# Reading a minibinder's interface with a phage protein

The starting design is a 91-residue minibinder that lays two helices against a largely helical target, a coil-containing protein from an unclassified Caudoviricetes phage. All structures and binding outcomes here are predictions from modeled interfaces, not measurements.

Target: MAHSEARKISNGQMSSILCGDPLFWRFLKEWVWAHTEVELFISNKEQCKKSVYWLFEVESRSELNEGAAATSWRRVHKDFKRWKDVF

Starting design: HKMTLRERIRRKMRNAFEERQKNQEKAKKIYKKKMAKAGGGESKEEVKAEYKAERSKNNAIFFNTLDELEAEEAAAEAAGALDVEVDEDEQ

Backbone model:
């Protein structure tokens, strides 16, 4: 397999990729319920995007690349990778 | 109904989220008030930047609190203490 420039994926780009992944939809619903008791409805990429924006208090994907939102995103992304490995 | 340490930690996580929501509502009220008075000491751009920074601060506090509670949960799990009955809260 040829390597690609996409190996340096930003948090914003990663969030876009994950919002299209039904495994991430299930993870995010479970994660948010466990931490907030809010029940999310995620059945498509757009609903997932809105949930991410709500959770991280951002208005665009690029805001996940810097500051406190970047730290918070990396924490949740790490939780997803661990969650996915258990299954 | 008695509460386990596990249940108390989960309650504290939900309380941290509620505190975030409460503080975001406070920030929104201040933002609206300052936007209505923009030009009296701060520009609209400065008011928007302050609001965004305050939201970001409140959200960071929430996630930091979650990190602390998850560390507490992990330590209690290692000690076999998660299912031990505890007092709900102390003053």
């Amino acid at each position: 397999m040829a390597h690609s420039e996409a190996r340096k994926i930003s948090n914003g780009q990663m969030s876009s990729i994950l919002c299209g992944d039904p495994l991430f939809w299930r993870f995010l619903k479970e994660w948010v319920w466990a931490h907030t008791e809010v029940e999310l409805f995620i059945s498509n990429k757009e609903q997932c995007k809105k949930s991410v924006y709500w959770l991280f208090e951002v208005e665009s994907r690029s805001e996940l690349n810097e500051g406190a939102a970047a730290t918070s995103w990396r924490r949740v992304h790490k939780d997803f990778k661990r969650w996915k490995d258990v299954f | 109904h008695k509460m386990t340490l596990r249940e108390r930690i989960r309650r504290k996580m939900r309380n941290a989220f509620e505190e975030r929501q409460k503080n975001q509502e406070k920030a929104k009220k201040i933002y609206k008030k300052k936007m209505a008075k923009a030009g009296g000491g701060e520009s609209k751009e400065e008011v928007k930047a302050e609001y965004k920074a305050e939201r970001s601060k409140n959200n960071a506090i929430f996630f930091n609190t979650l990190d602390e509670l998850e560390a507490e949960e992990a330590a209690a799990e290692a000690a076999g203490a998660l299912d031990v009955e505890v007092d709900e809260d102390e003053q």

On the binder's first helix, Met13 meets target His35, Phe17 rests against target Thr36, Val38 and Trp54, and Arg14 and Arg20 pair with target glutamates. On the second, Phe63 and Leu66 lie against target Trp31 and its neighbours, flanked by salt bridges. Each round changes one binder residue in the best design so far and is judged against that design.

## Round 1: L66W

Problem: Leu66, on the second helix, touches target Trp31, His35 and Arg75. Which word fits the L66W variant's predicted binding, stronger or weaker?

Solution: Far weaker. The variant finds no reliable placement on the target, perhaps because tryptophan's double ring overfills the space leucine occupies. Leu66 stays.

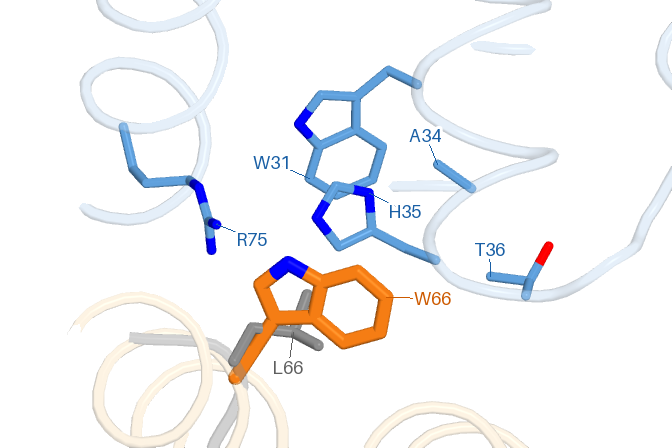
L66W laid onto the earlier design's pose near target Trp31, His35 and Arg75, with the old side chain gray, the new one orange and target residues blue. In every panel, a dashed line is a polar contact in that particular model; a bond that most other predictions lack is treated as absent in the text.

## Round 2: N59Q

Problem: Asn59, on the second helix, hydrogen-bonds to the backbone of target Phe56 and touches Glu57. How would N59Q change the modeled interaction?

Solution: It would weaken it. Gln59 touches target Phe56 and bonds to the Leu55 backbone instead, while binder Arg14 loses its packing against target Glu37. The longer reach may place the polar amide less favorably. Asn59 remains.

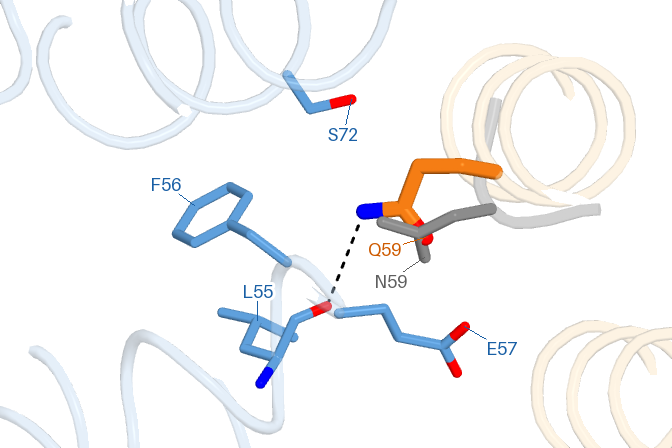
N59Q beside target Leu55, Phe56 and Glu57.

## Round 3: F63M

Problem: Phe63, on the second helix, nestles among target Trp31, Leu55, Phe56 and Ser72. How does F63M affect the computed favorability of binding?

Solution: It goes down, and the modeled arrangement becomes uncertain. Methionine is hydrophobic too, but its flexible chain probably cannot replace a flat ring among aromatic neighbours. Phe63 is kept.

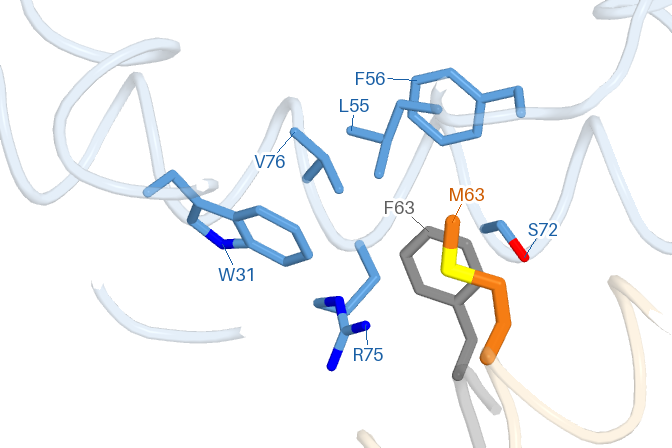
F63M among target Trp31, Leu55, Phe56 and Ser72.

## Round 4: Q24H

Problem: Gln24, on the first helix, only grazes target Glu57. Is Q24H predicted to strengthen or weaken binding?

Solution: Predicted to strengthen it. His24 leans against Glu57 and hydrogen-bonds to it, and binder Asn59 adds a bond to the target's Leu55 backbone. The rigid ring plausibly presents a well-placed donor to the carboxylate. Q24H is carried forward.

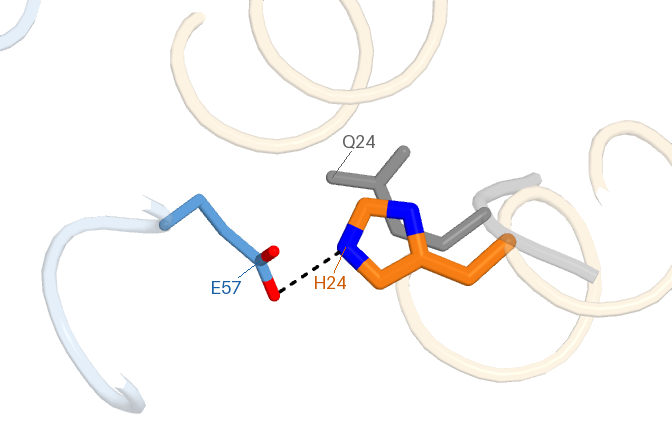
Q24H next to target Glu57.

## Round 5: L66F

Problem: Binder Leu66 now contacts target Trp31 and His35. Should we expect stronger or weaker binding from L66F?

Solution: Much weaker is the prediction, with no trustworthy pose. Both aromatic replacements fare badly, suggesting that this spot suits a compact aliphatic side chain. The leucine is retained.

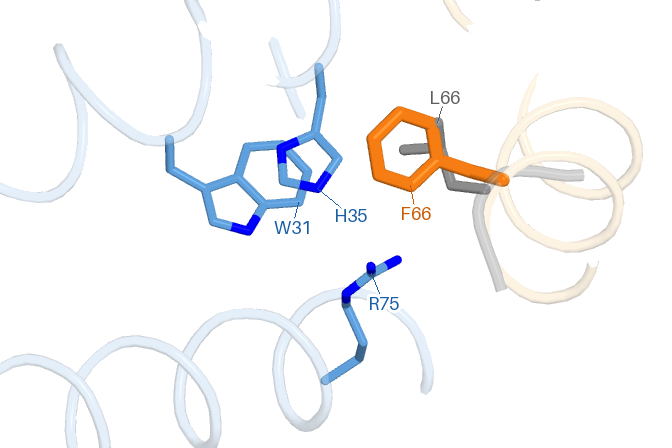
L66F laid onto the earlier design's pose near target Trp31, His35 and Arg75.

## Round 6: F63N

Problem: Binder Phe63 touches target Trp31, Leu55, Phe56, Ser72 and now Val76. What would F63N do to the modeled interaction?

Solution: It would weaken it greatly, leaving the binder's position in doubt. A small polar amide likely leaves this hydrophobic pocket underfilled and is costly to take out of water. Phe63 stays.

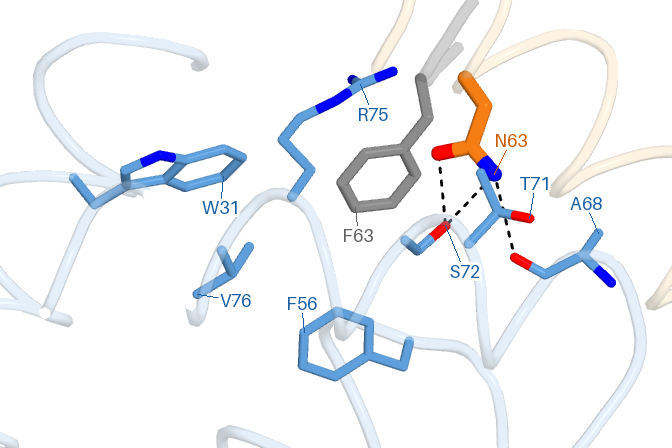
F63N among target Trp31, Phe56, Ser72 and Val76.

## Round 7: N59L

Problem: Binder Asn59 hydrogen-bonds to the backbone of target Leu55 and Phe56 and touches Glu57. How does the computed favorability of binding respond to N59L?

Solution: It goes up. Leu59 gives up those bonds but settles against target Phe56, Glu57, Ala68 and Ala69. Binder Arg20 gains a bond to the target's Trp54 backbone, and binder Phe63 reaches target Arg75. Covering this largely nonpolar patch seems worth more than the amide's hydrogen bonds. N59L is carried forward.

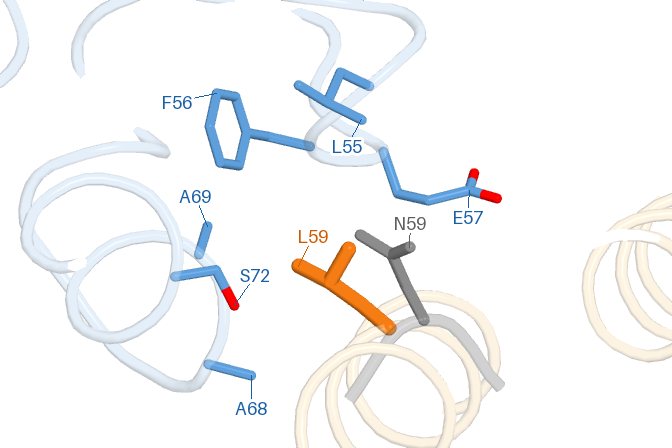
N59L beside target Phe56, Glu57, Ala68 and Ala69.

## Round 8: R55L

Problem: Arg55, on the second helix, touches target Glu57 and forms a salt bridge with Glu59. Is R55L predicted to strengthen or weaken binding?

Solution: Neither; predicted binding stays about the same. The new leucine just brushes Glu57, but binder Lys52 picks up a salt bridge with Glu59, which may compensate. The design keeps Arg55.

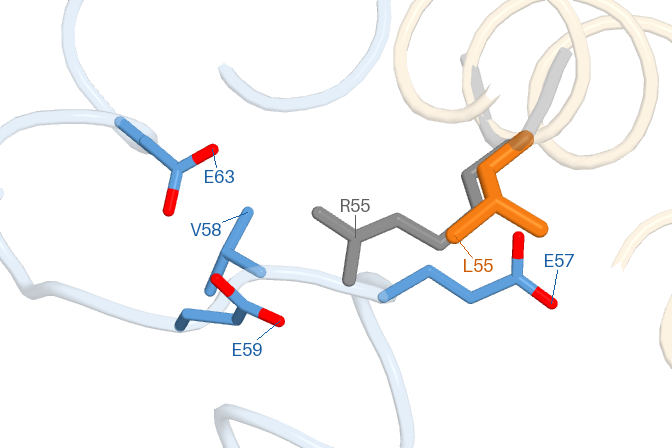
R55L near target Glu57, Glu59 and Glu63.

## Round 9: R20Q

Problem: Arg20, on the first helix, bonds to the backbone of target Trp54 and Leu55 and lies along Glu57 in a salt bridge. Is the R20Q variant's predicted binding stronger or weaker?

Solution: Weaker. Gln20 manages only a hydrogen bond to Glu57. Binder Arg55 gains a salt bridge with target Glu63, and binder Ser56 a bond to the target's Ala68 backbone, but these apparently cannot replace arginine's reach and charge. Arg20 stays.

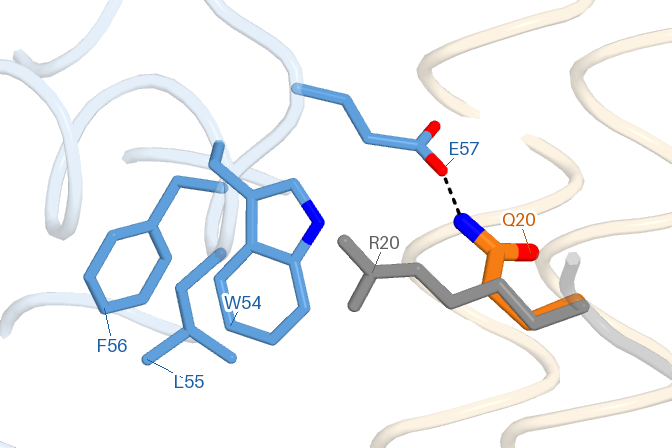
R20Q beside target Trp54, Leu55 and Glu57.

## Round 10: F62Y

Problem: Phe62, on the second helix, makes glancing contact with target Thr36. How would F62Y alter the modeled interaction?

Solution: It would weaken it. Tyr62 merely skims target His35 and Thr36, and these faint contacts do not explain the loss. Phe62 remains.

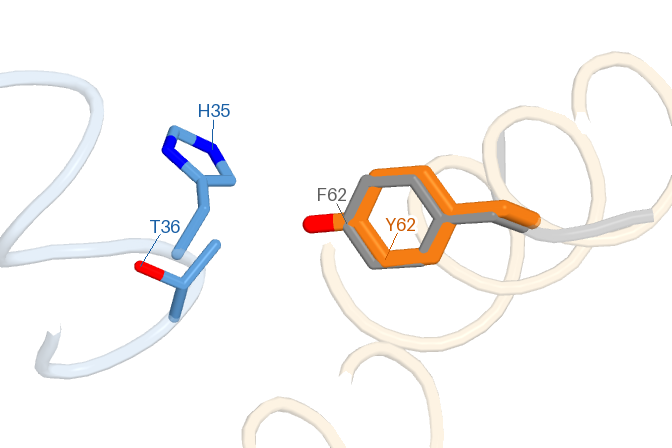
F62Y near target His35 and Thr36.

## Round 11: H24E

Problem: Binder His24 hydrogen-bonds to target Glu57. What happens to the computed favorability of binding with H24E?

Solution: It goes down. Glu24 still touches Glu57, but the hydrogen bond is gone and the neighbouring negative charges probably repel. His24 is kept.

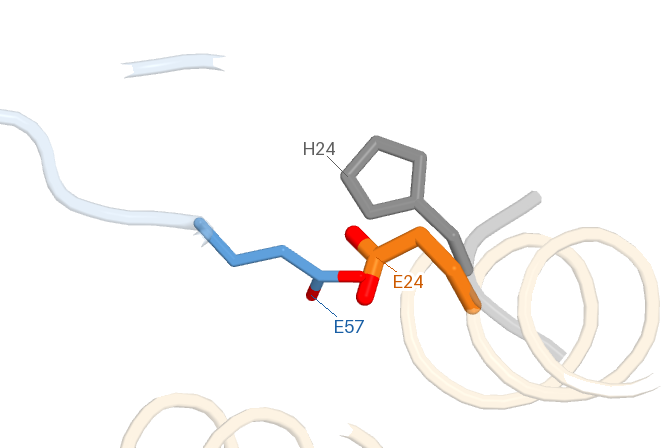
H24E next to target Glu57.

## Round 12: E70G

Problem: Glu70, on the second helix, hydrogen-bonds to target His35 and forms a salt bridge with Arg75. Is E70G predicted to strengthen or weaken binding?

Solution: Neither; the prediction hardly moves, although Gly70 makes no lasting target contact. Polar pairs at an interface's edge compete with water and may contribute little overall. Glu70 stays.

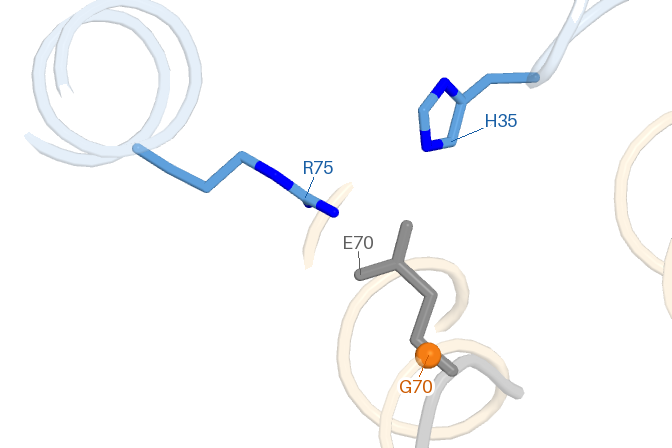
E70G near target His35 and Arg75.

## Round 13: F63Y

Problem: Binder Phe63 is surrounded by target Trp31, Leu55, Phe56, Ser72, Arg75 and Val76. Which describes the F63Y variant's predicted binding, stronger or weaker?

Solution: Far weaker. Tyr63 keeps Trp31, Phe56 and Ser72 and bonds to the Leu55 backbone, but loses Arg75 and Val76. Binder His24 lets go of target Glu57, while binder Arg55 gains a bridge to target Glu63. The hydroxyl likely displaces the ring from a snug fit. Phe63 is retained.

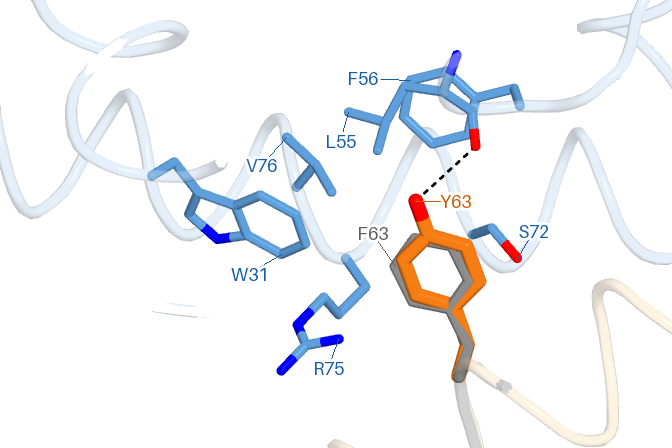
F63Y among target Trp31, Leu55, Phe56 and Val76.

## Round 14: R14V

Problem: Arg14, on the first helix, rests against target Glu37 and forms a salt bridge with it. How would R14V change the modeled interaction?

Solution: It would strengthen it. Val14 sits against target Thr36 and Glu37, and binder Arg10 gains contact with target Ala34. A compact nonpolar group may fit here more closely than a long, mobile arginine, outweighing the lost charge pair. R14V is carried forward.

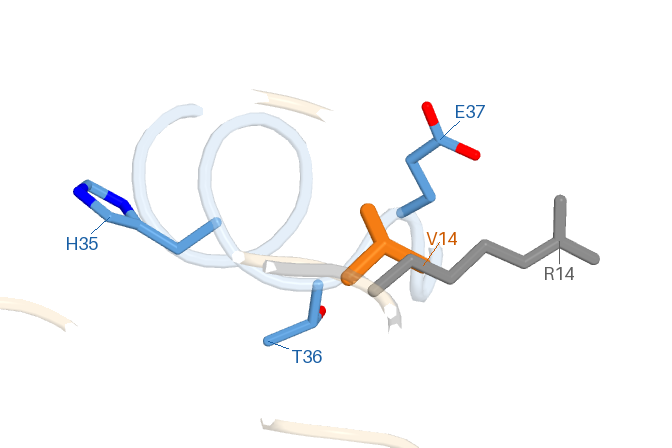
R14V beside target Thr36 and Glu37.

## Round 15: R20F

Problem: Binder Arg20 still holds target Glu57 and the backbone of Trp54 and Leu55. How is the computed favorability of binding affected by R20F?

Solution: It goes down. Phe20 only rests against Glu57. Nearby contacts reshuffle, with binder Arg55 trading target Glu57 and Glu59 for Glu63. Like glutamine, phenylalanine loses both the backbone bonds and the salt bridge, which probably explains the decline. Arg20 remains.

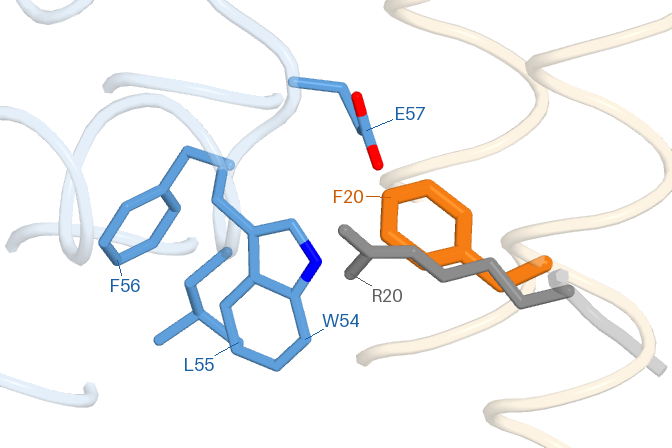
R20F beside target Trp54, Leu55 and Glu57.

## Round 16: L59M

Problem: Binder Leu59 covers target Phe56, Glu57, Ala68 and Ala69. Is L59M predicted to strengthen or weaken binding?

Solution: Neither; predicted binding is about level. Met59 reaches the same residues, though binder Arg20 loses its packing against Glu57. The patch seems to accept another nonpolar chain of similar size. Leu59 stays.

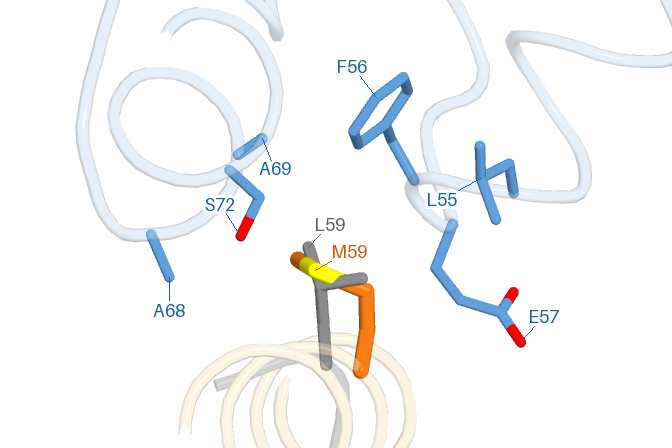
L59M beside target Phe56, Glu57, Ala68 and Ala69.

## Round 17: L59V

Problem: Binder Leu59 spans that same patch, from target Phe56 to Ala69. Is predicted binding stronger or weaker with L59V?

Solution: Neither; about equal. Val59 keeps Phe56, Glu57 and Ala68 but misses Ala69, and binder Arg55 takes over target Glu63 from binder Lys52 while losing its bridge to Glu57. Nonpolar character appears to matter more here than exact shape. Leu59 is kept.

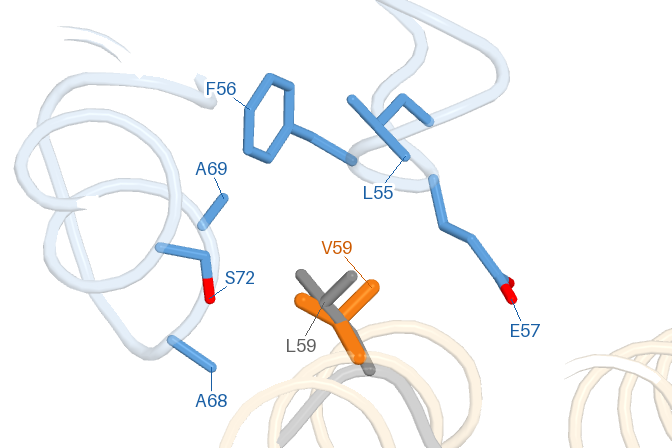
L59V beside target Phe56, Glu57, Ala68 and Ala69.

## Round 18: F63Y

Problem: With Val14 now in the binder, Phe63 still touches target Trp31, Leu55, Phe56, Ser72, Arg75 and Val76. How would F63Y change the modeled interaction this time?

Solution: It would weaken it greatly. Tyr63 retains only Trp31, Phe56 and Ser72, with no backbone bond. Salt bridges from binder Lys52 to target Glu63 and from binder Arg55 to target Glu57 also disappear. Again the pocket seems to accommodate a hydroxyl poorly, and Phe63 stays.

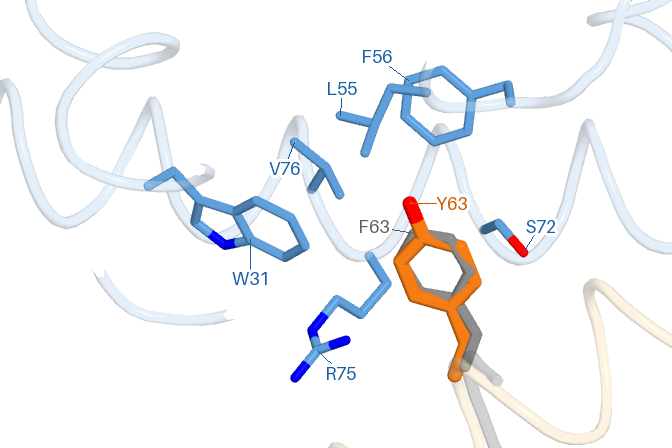
F63Y among target Trp31, Phe56, Ser72 and Val76.

## The final design: R14V+Q24H+N59L

The best design overall carries R14V+Q24H+N59L. It is predicted to bind far better than the start, and its modeled interface is confident.

Final design: HKMTLRERIRRKMVNAFEERQKNHEKAKKIYKKKMAKAGGGESKEEVKAEYKAERSKNLAIFFNTLDELEAEEAAAEAAGALDVEVDEDEQ

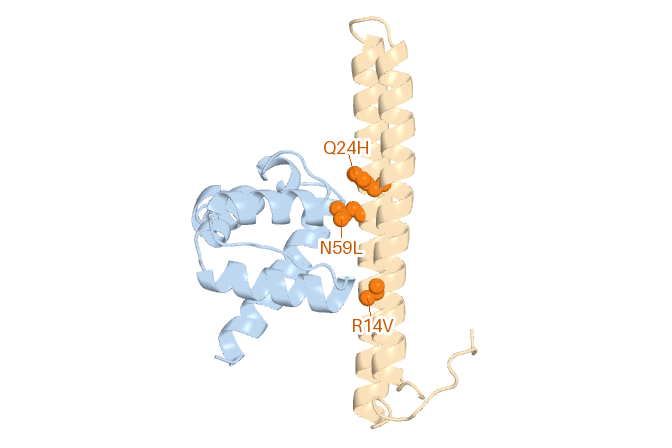
The whole final complex, with the target pale blue, the binder pale orange and the side chains changed from the start as orange spheres.

## What this target wants

The predictions favor a closely fitted hydrophobic core. At binder position 63 they favor phenylalanine, in the pocket around target Trp31, Leu55 and Phe56, over methionine and especially over asparagine or tyrosine. Position 66 does best with leucine and tolerates neither aromatic replacement tried. Position 59 prefers a nonpolar side chain to an amide, with leucine, methionine and valine about equal. Valine is favored over arginine at 14, and phenylalanine over tyrosine at 62.

Among polar contacts, the predictions favor those around target Glu57: arginine at binder position 20, which also reaches the target backbone, and histidine at 24. They disfavor glutamine or phenylalanine at 20 and a negative charge at 24.

The salt bridges of binder Arg55 and Glu70 each appear dispensable. Binder Arg10, Met13, Phe17, Lys52 and Asp67 also contact the target, but their importance is untested. Overall, the models favor well-fitted nonpolar side chains backed by precise bonds around Glu57, and disfavor extra bulk or polarity in the core.